The target is the chromosome segregation protein ParM.

Target sequence: MRMSTVQKDILLLLYEHSGRGNQAVSFSAISMFTLLNQHRARPVPVTDFRRACHKLLAIGLVEKYRDEQSQKVVFRLSAEGKTSASLLYCR

Starting minibinder: MSEEQEKRIVRRLIEAVIETLEERGPTSEETRTKYRELLIFREDPELFRYLVDYVFNGPKALESVSPELREAIEGLYAFMEEILFDPDQ

Predicted starting complex, target first:
């Protein structure tokens, strides 16, 4: 299974900020986008980011849901996503 | 990250929202009101700076801001999230 660099980076940022899978943490899409671009010389285009998120959702590595309290759409790693991210982290 | 890079990122977010809304056509009055507010924040350098600060620094950026401006900024953030990444899309 080959993933794009943007897809891999999304999995890694979610993994790192969840204490490497030890915490249930979710992020808004804009928060993920700003984190993704934090150390890039050239920002990822918004359309590429949206496409990567949709692909990760489609293959089941990321889950999105509407948080009932805030009514915001948020993203988190699935169980499969935690496994994939852990393998990427170890390299 | 430089202030100019942060501004560029937020401008790209705003432009993506605008493109999405123009593609959809007529929308609710609430959406049209938020769209007009977003355009005001895009064009006013001081308002734009507050929005950029909030996007990158969260609630801390709004500690010294009036309650009215805080609500506007938080509302625009939620609006951009909804338009770009709403689950109904």

Every structure and binding outcome here is a computed prediction, with no measurement behind it.

The first step mutates binder leucine 13 to glutamate and alanine 16 to threonine, and honestly, the prediction looks like a large setback. In the starting design, our first reference, these helix 1 residues rest against target Phe33 and Val46, respectively. The mutant has no reliable pose, perhaps because its more polar side chains suit that greasy patch poorly.

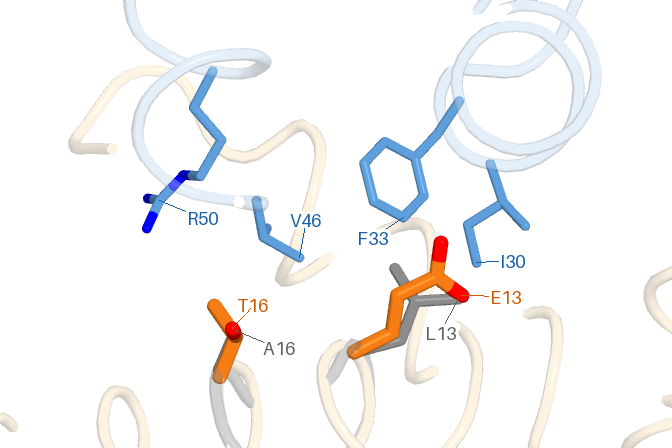
Leucine 13 to glutamate and alanine 16 to threonine (old side chains gray, new orange) are overlaid on the reference pose near target Phe33 and Val46 (blue). Here and below, any dashes link polar atoms that lie close in one sampled model; some don't hold up in repeat predictions, and the text doesn't count them.

Grafting arginine 12 to tryptophan, alanine 16 to tryptophan and glutamate 81 to valine onto the reference greatly loosens its predicted grip. Binder Glu81, on helix 4, hydrogen-bonds to target Ser28 and the backbone of Ala29 and Ile30. A valine side chain cannot do this, though the bulky tryptophans on helix 1 may share the blame.

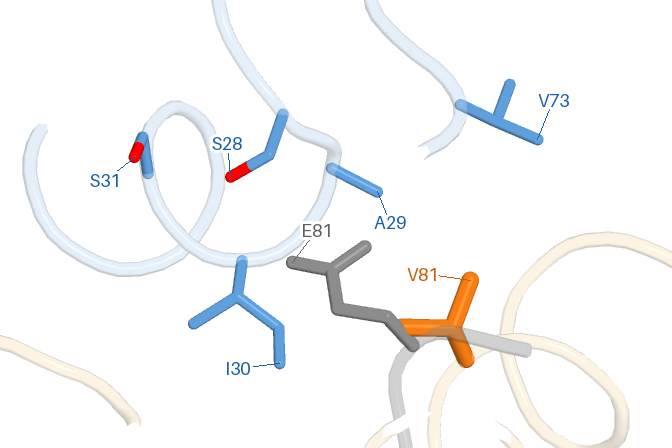
Glutamate 81 to valine is shown beside target Ser28, Ala29 and Ile30.

If phenylalanine 85 is mutated to tyrosine, binding is expected to be poorer. This helix 4 ring nestles against target Ala29, Phe49 and Arg50. The mutant cannot be placed with confidence, which suggests that an added hydroxyl fits badly at the ring's tip.

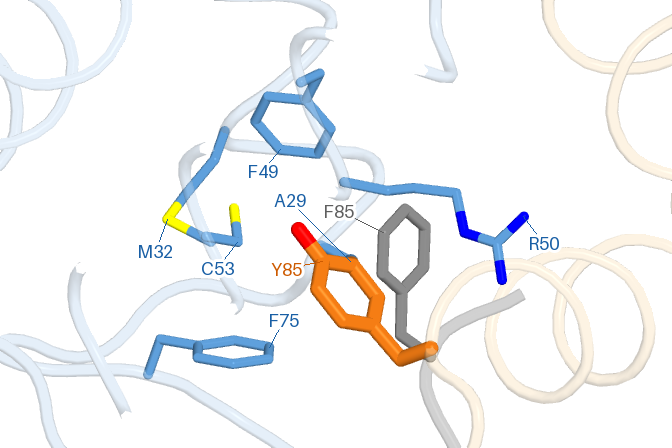
Phenylalanine 85 to tyrosine is shown with target Ala29, Phe49 and Arg50.

The leucine 13 to tyrosine mutant frankly looks far worse in the prediction. Leucine lies against target Phe33, and the larger, more polar tyrosine may not fit the same space.

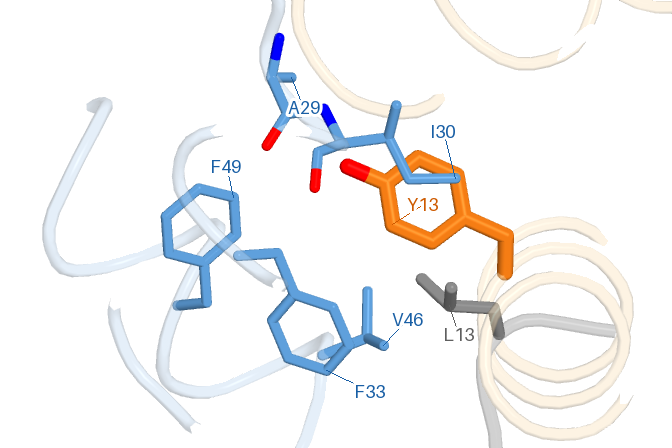
Leucine 13 to tyrosine appears among target Ile30, Phe33, Val46 and Phe49.

Adding leucine 13 to valine and proline 87 to aspartate to the reference weakens its modelled hold. Valine may be too short to reach target Phe33. Binder Pro87, in a loop, only grazes target Lys64, but the effects of the two mutations cannot be separated.

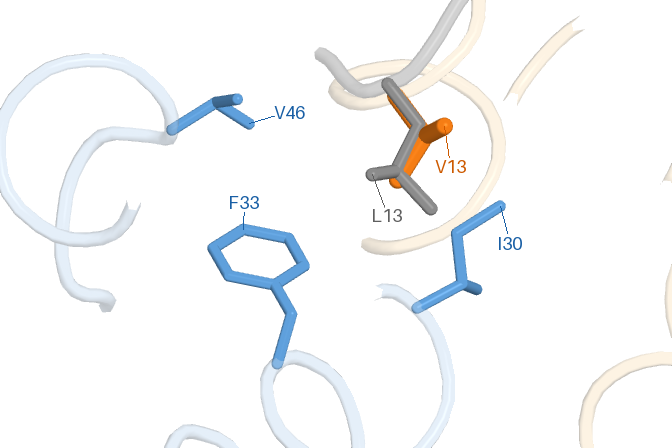
Leucine 13 to valine is drawn with target Ile30, Phe33 and Val46.

If valine 55 is changed to phenylalanine, predicted binding is much poorer. This helix 3 valine only brushes target Ile30 and Thr34, yet with a ring there, no dependable pose emerges. Light contact need not mean spare room.

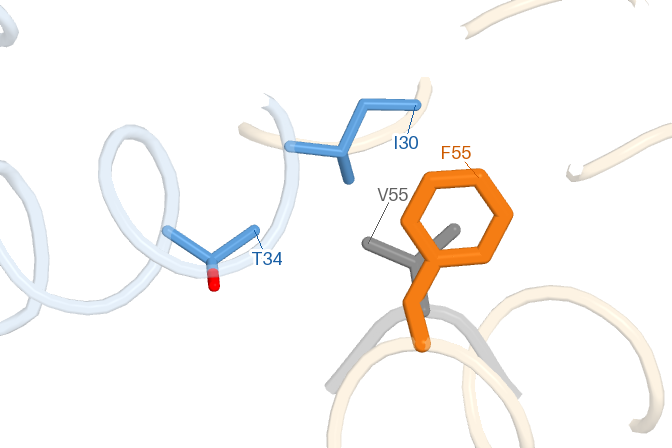
Valine 55 to phenylalanine is shown near target Ile30 and Thr34.

Honestly, the glutamate 81 to tyrosine mutant looks like a major loss in computed binding. An aromatic ring probably cannot reproduce the carboxylate's hydrogen bonds to target Ser28 and the adjoining backbone.

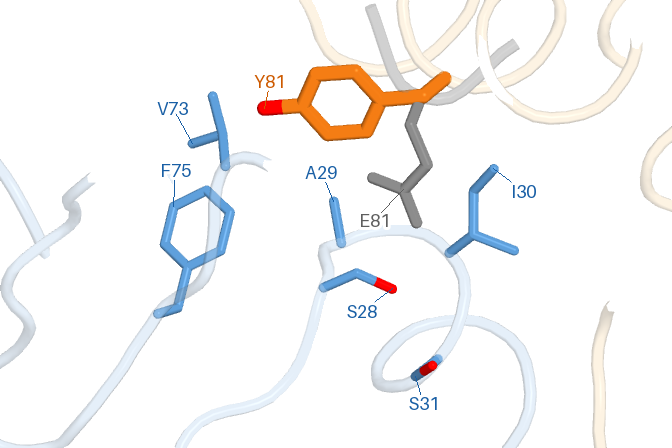
Glutamate 81 to tyrosine appears with target Ser28, Ala29, Ile30 and Val73.

Grafting arginine 12 to lysine and glutamate 81 to methionine onto the reference sharply loosens its predicted grip. Binder Arg12 only skims target Pro43, Pro45 and Val46, and lysine keeps its charge. The likelier cause is methionine, which lacks glutamate's hydrogen-bonding oxygens.

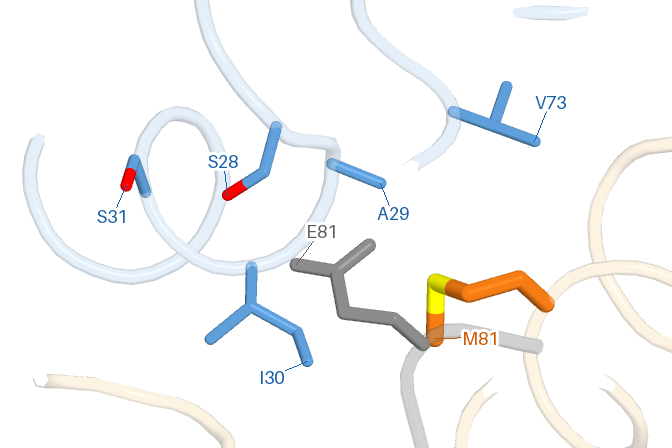
Glutamate 81 to methionine is drawn beside target Ser28, Ala29 and Ile30.

If the mutations are arginine 12 to lysine, leucine 13 to isoleucine and alanine 16 to methionine, binding is expected to be far poorer. The side chains that faced target Phe33 and Val46 stay hydrophobic, yet no convincing pose results. Shape may matter here, though no single mutation can be blamed.

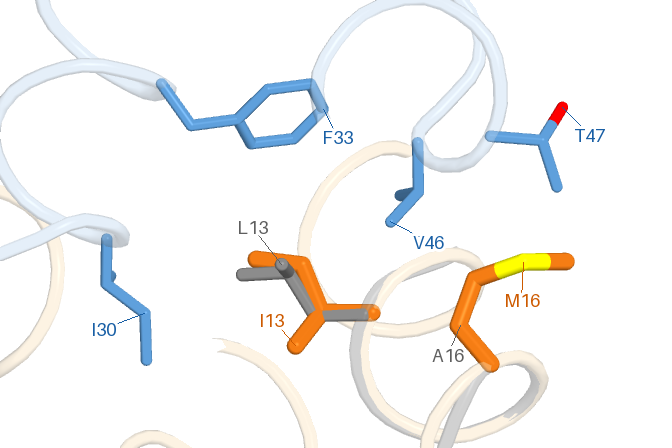
Leucine 13 to isoleucine and alanine 16 to methionine are overlaid on the reference pose near target Phe33 and Val46.

The phenylalanine 56 to isoleucine mutant looks like a wash in the prediction. Either side chain reaches from helix 3 to target Thr34, so the ring seems dispensable. Elsewhere, binder Phe85 replaces Met80 against target Ile30, and binder Glu81 stops packing against target Ala29. The starting design remains the reference.

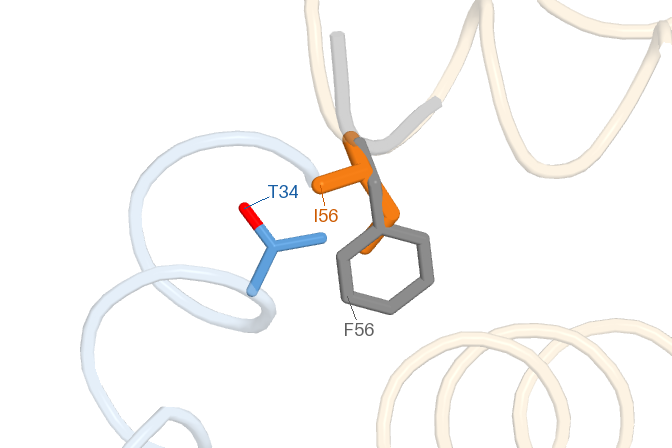
Phenylalanine 56 to isoleucine is shown beside target Thr34.

Putting phenylalanine 56 to histidine, glutamate 81 to phenylalanine and leucine 84 to lysine into the reference greatly weakens its modelled hold. Once more, the Glu81 side-chain hydrogen bonds are removed. The other mutations could also disturb the packing of binder residue 56 against target Thr34, or the backbone hydrogen bond from binder residue 84 to target Arg50, whose charge would repel lysine.

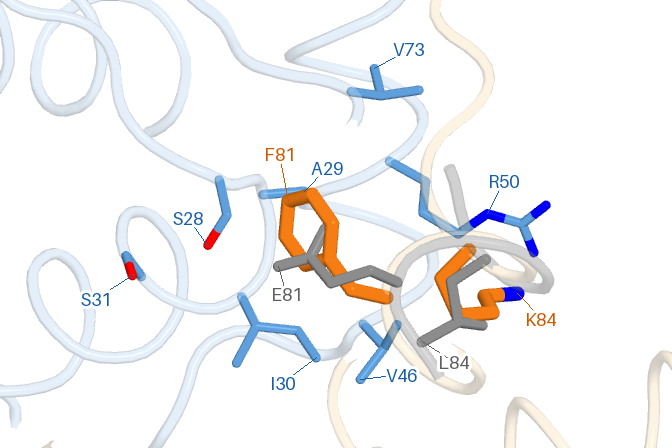
Glutamate 81 to phenylalanine and leucine 84 to lysine are overlaid on the reference pose near target Ser28, Ile30 and Arg50.

If arginine 8 is mutated to glutamate, binding is predicted to be better. This helix 1 arginine hardly reaches target Ala41 and Pro43, and glutamate makes no lasting contact, although binder Arg12 now settles against target Pro43. The contacts do not clearly explain the gain. This mutant becomes the reference.

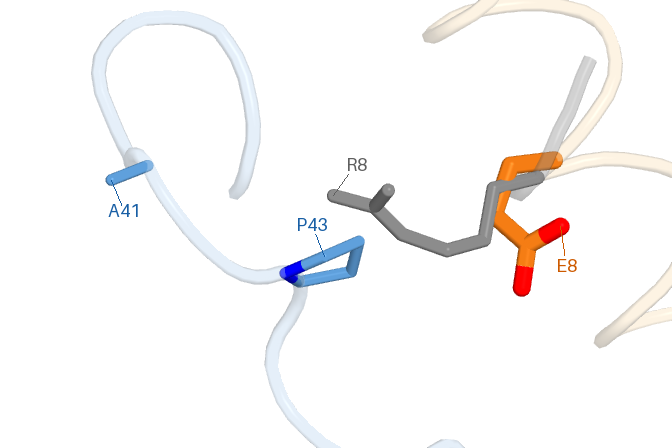
Arginine 8 to glutamate is drawn with target Ala41 and Pro43.

The next mutant combines alanine 16 to glutamate, glutamate 81 to asparagine and phenylalanine 85 to serine, and honestly, its predicted binding looks like a large improvement. Binder Glu16 keeps the contact with target Val46 and adds packing and a salt bridge with Arg50. Binder Asn81 still touches target Ser28 without hydrogen-bonding to it, and its amide can bond to backbone, here that of target Val73 as well as Ala29 and Ile30. Binder Ser85 gives up the old ring's contacts, lying against target Val73 and Phe75 and making a backbone hydrogen bond with Lys64.

Nearby, binder Glu82 gains a salt bridge to target Arg66, and binder Leu13 trades target Ile30 for Val46. There are apparent costs: binder Arg24 comes close to the like-charged target Arg50, and binder Met80 and Leu84 lose their packing against target Ile30 and Arg50, respectively. The credit belongs to the three mutations together, and all enter the reference.

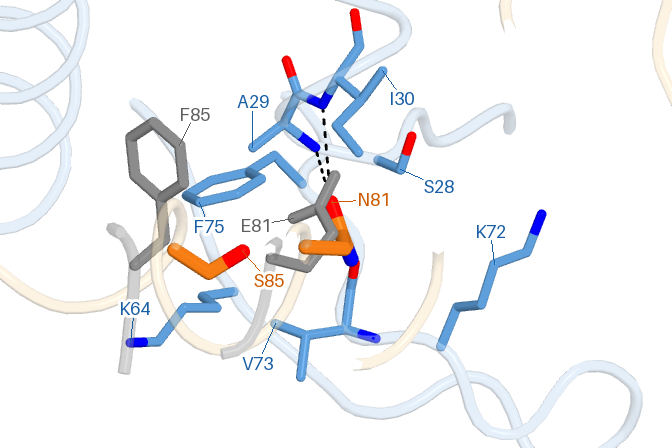
Glutamate 81 to asparagine and phenylalanine 85 to serine appear with target Ser28, Ile30, Lys64, Val73 and Phe75.

Grafting tyrosine 77 to lysine onto this reference severely loosens its predicted grip. The helix 4 tyrosine hydrogen-bonds to target Ser28 and Ser31 while leaning on Ile30 and Lys72. Lysine probably cannot do both jobs, and it would bring positive charge near target Lys72.

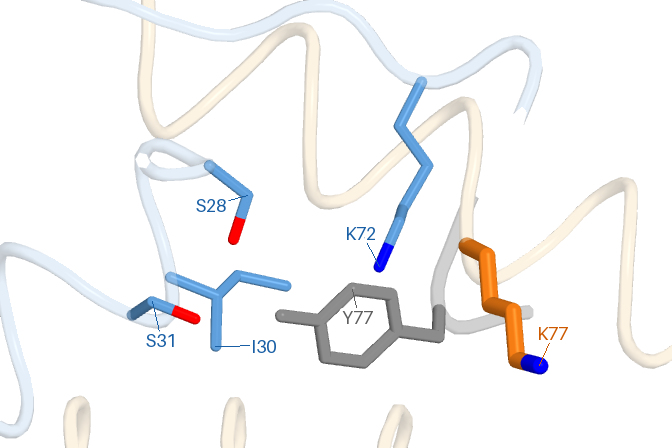
Tyrosine 77 to lysine is overlaid on the reference pose beside target Ser28, Ile30, Ser31 and Lys72.

If the mutations are leucine 39 to lysine and aspartate 86 to glutamate, binding is expected to be better. Binder position 39, on helix 2, has no persistent target contact before or after. In the binder's tail, Glu86 keeps a backbone hydrogen bond with target Arg50 and adds one with His54, but lacks aspartate's salt bridge to Lys64. Binder Asn81 gains packing against target Ile30, while binder Leu84 loses its backbone bond with target Arg50. These mixed exchanges leave the cause unclear, and both mutations join the reference.

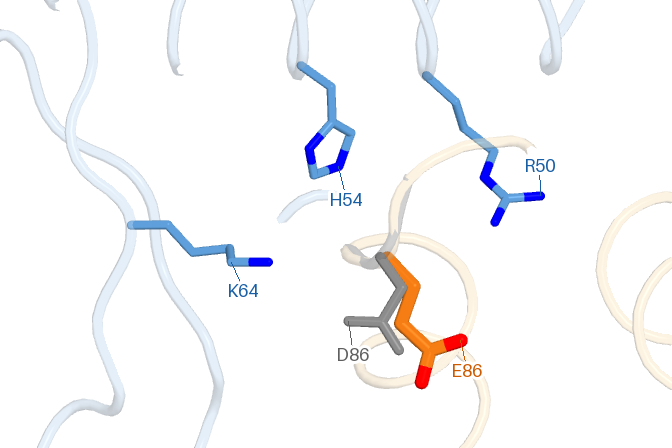
Aspartate 86 to glutamate is shown with target Arg50, His54 and Lys64.

Frankly, the leucine 13 to glycine mutant looks like a steep decline in computed binding. Glycine removes the side chain that meets target Phe33 and Val46, and it may also destabilize helix 1.

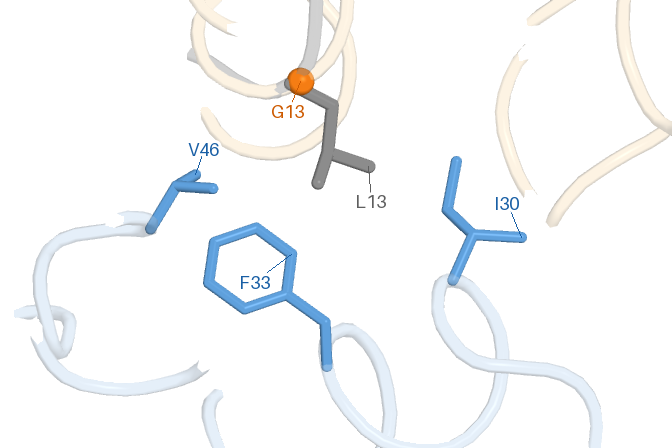
Leucine 13 to glycine is drawn near target Ile30, Phe33 and Val46.

Adding methionine 80 to tyrosine to the reference greatly weakens its modelled hold. This helix 4 methionine makes only glancing contact with target Ile30, yet the mutant has no trustworthy pose. A rigid ring may crowd a space that flexible methionine can fit.

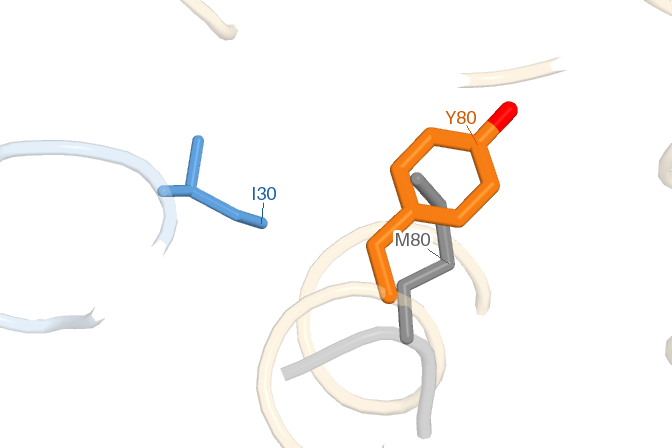
Methionine 80 to tyrosine appears beside target Ile30.

The best design overall carries arginine 8 to glutamate, alanine 16 to glutamate, leucine 39 to lysine, glutamate 81 to asparagine, phenylalanine 85 to serine and aspartate 86 to glutamate. It is predicted to bind far better than the start, with a confidently modelled interface.

Final minibinder: MSEEQEKEIVRRLIEEVIETLEERGPTSEETRTKYRELKIFREDPELFRYLVDYVFNGPKALESVSPELREAIEGLYAFMNEILSEPDQ

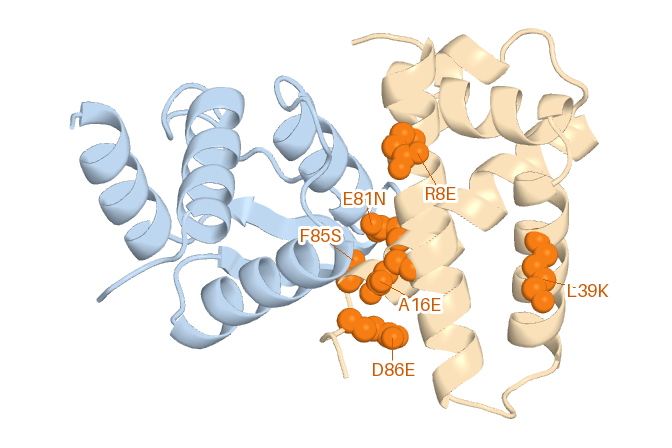
The final complex shows the target in pale blue and the binder in pale orange, with side chains that differ from the start as orange spheres.

Against ParM, the predictions favor closely fitted hydrophobic contacts alongside a network of polar ones. On binder helix 1, they favor leucine at 13 against target Phe33 and Val46, with binder Ile9 also covering Phe33. On helix 3, they favor a small hydrophobic valine at 55 beside target Ile30, and accept phenylalanine or isoleucine at 56 against target Thr34. On helix 4, they favor tyrosine at 77 for both packing and hydrogen bonding, and a polar side chain at 81 that can bond to the target backbone at Ala29 and Ile30.

Binder Asn81 is favored as part of a set, with an acidic Glu16 facing target Arg50 and a small Ser85 beside target Val73 and Phe75. In the final model, binder Glu82 and Asp88 also pair with target Arg66 and Arg51. Binder Glu8, and Lys39 together with Glu86, are favored for less evident reasons.

The predictions disfavor aromatic replacements at binder positions 55, 80 and 81, tyrosine or glycine at 13, lysine at 77 and tyrosine at 85. Every combination that puts a nonpolar side chain at 81 is also predicted to bind far worse.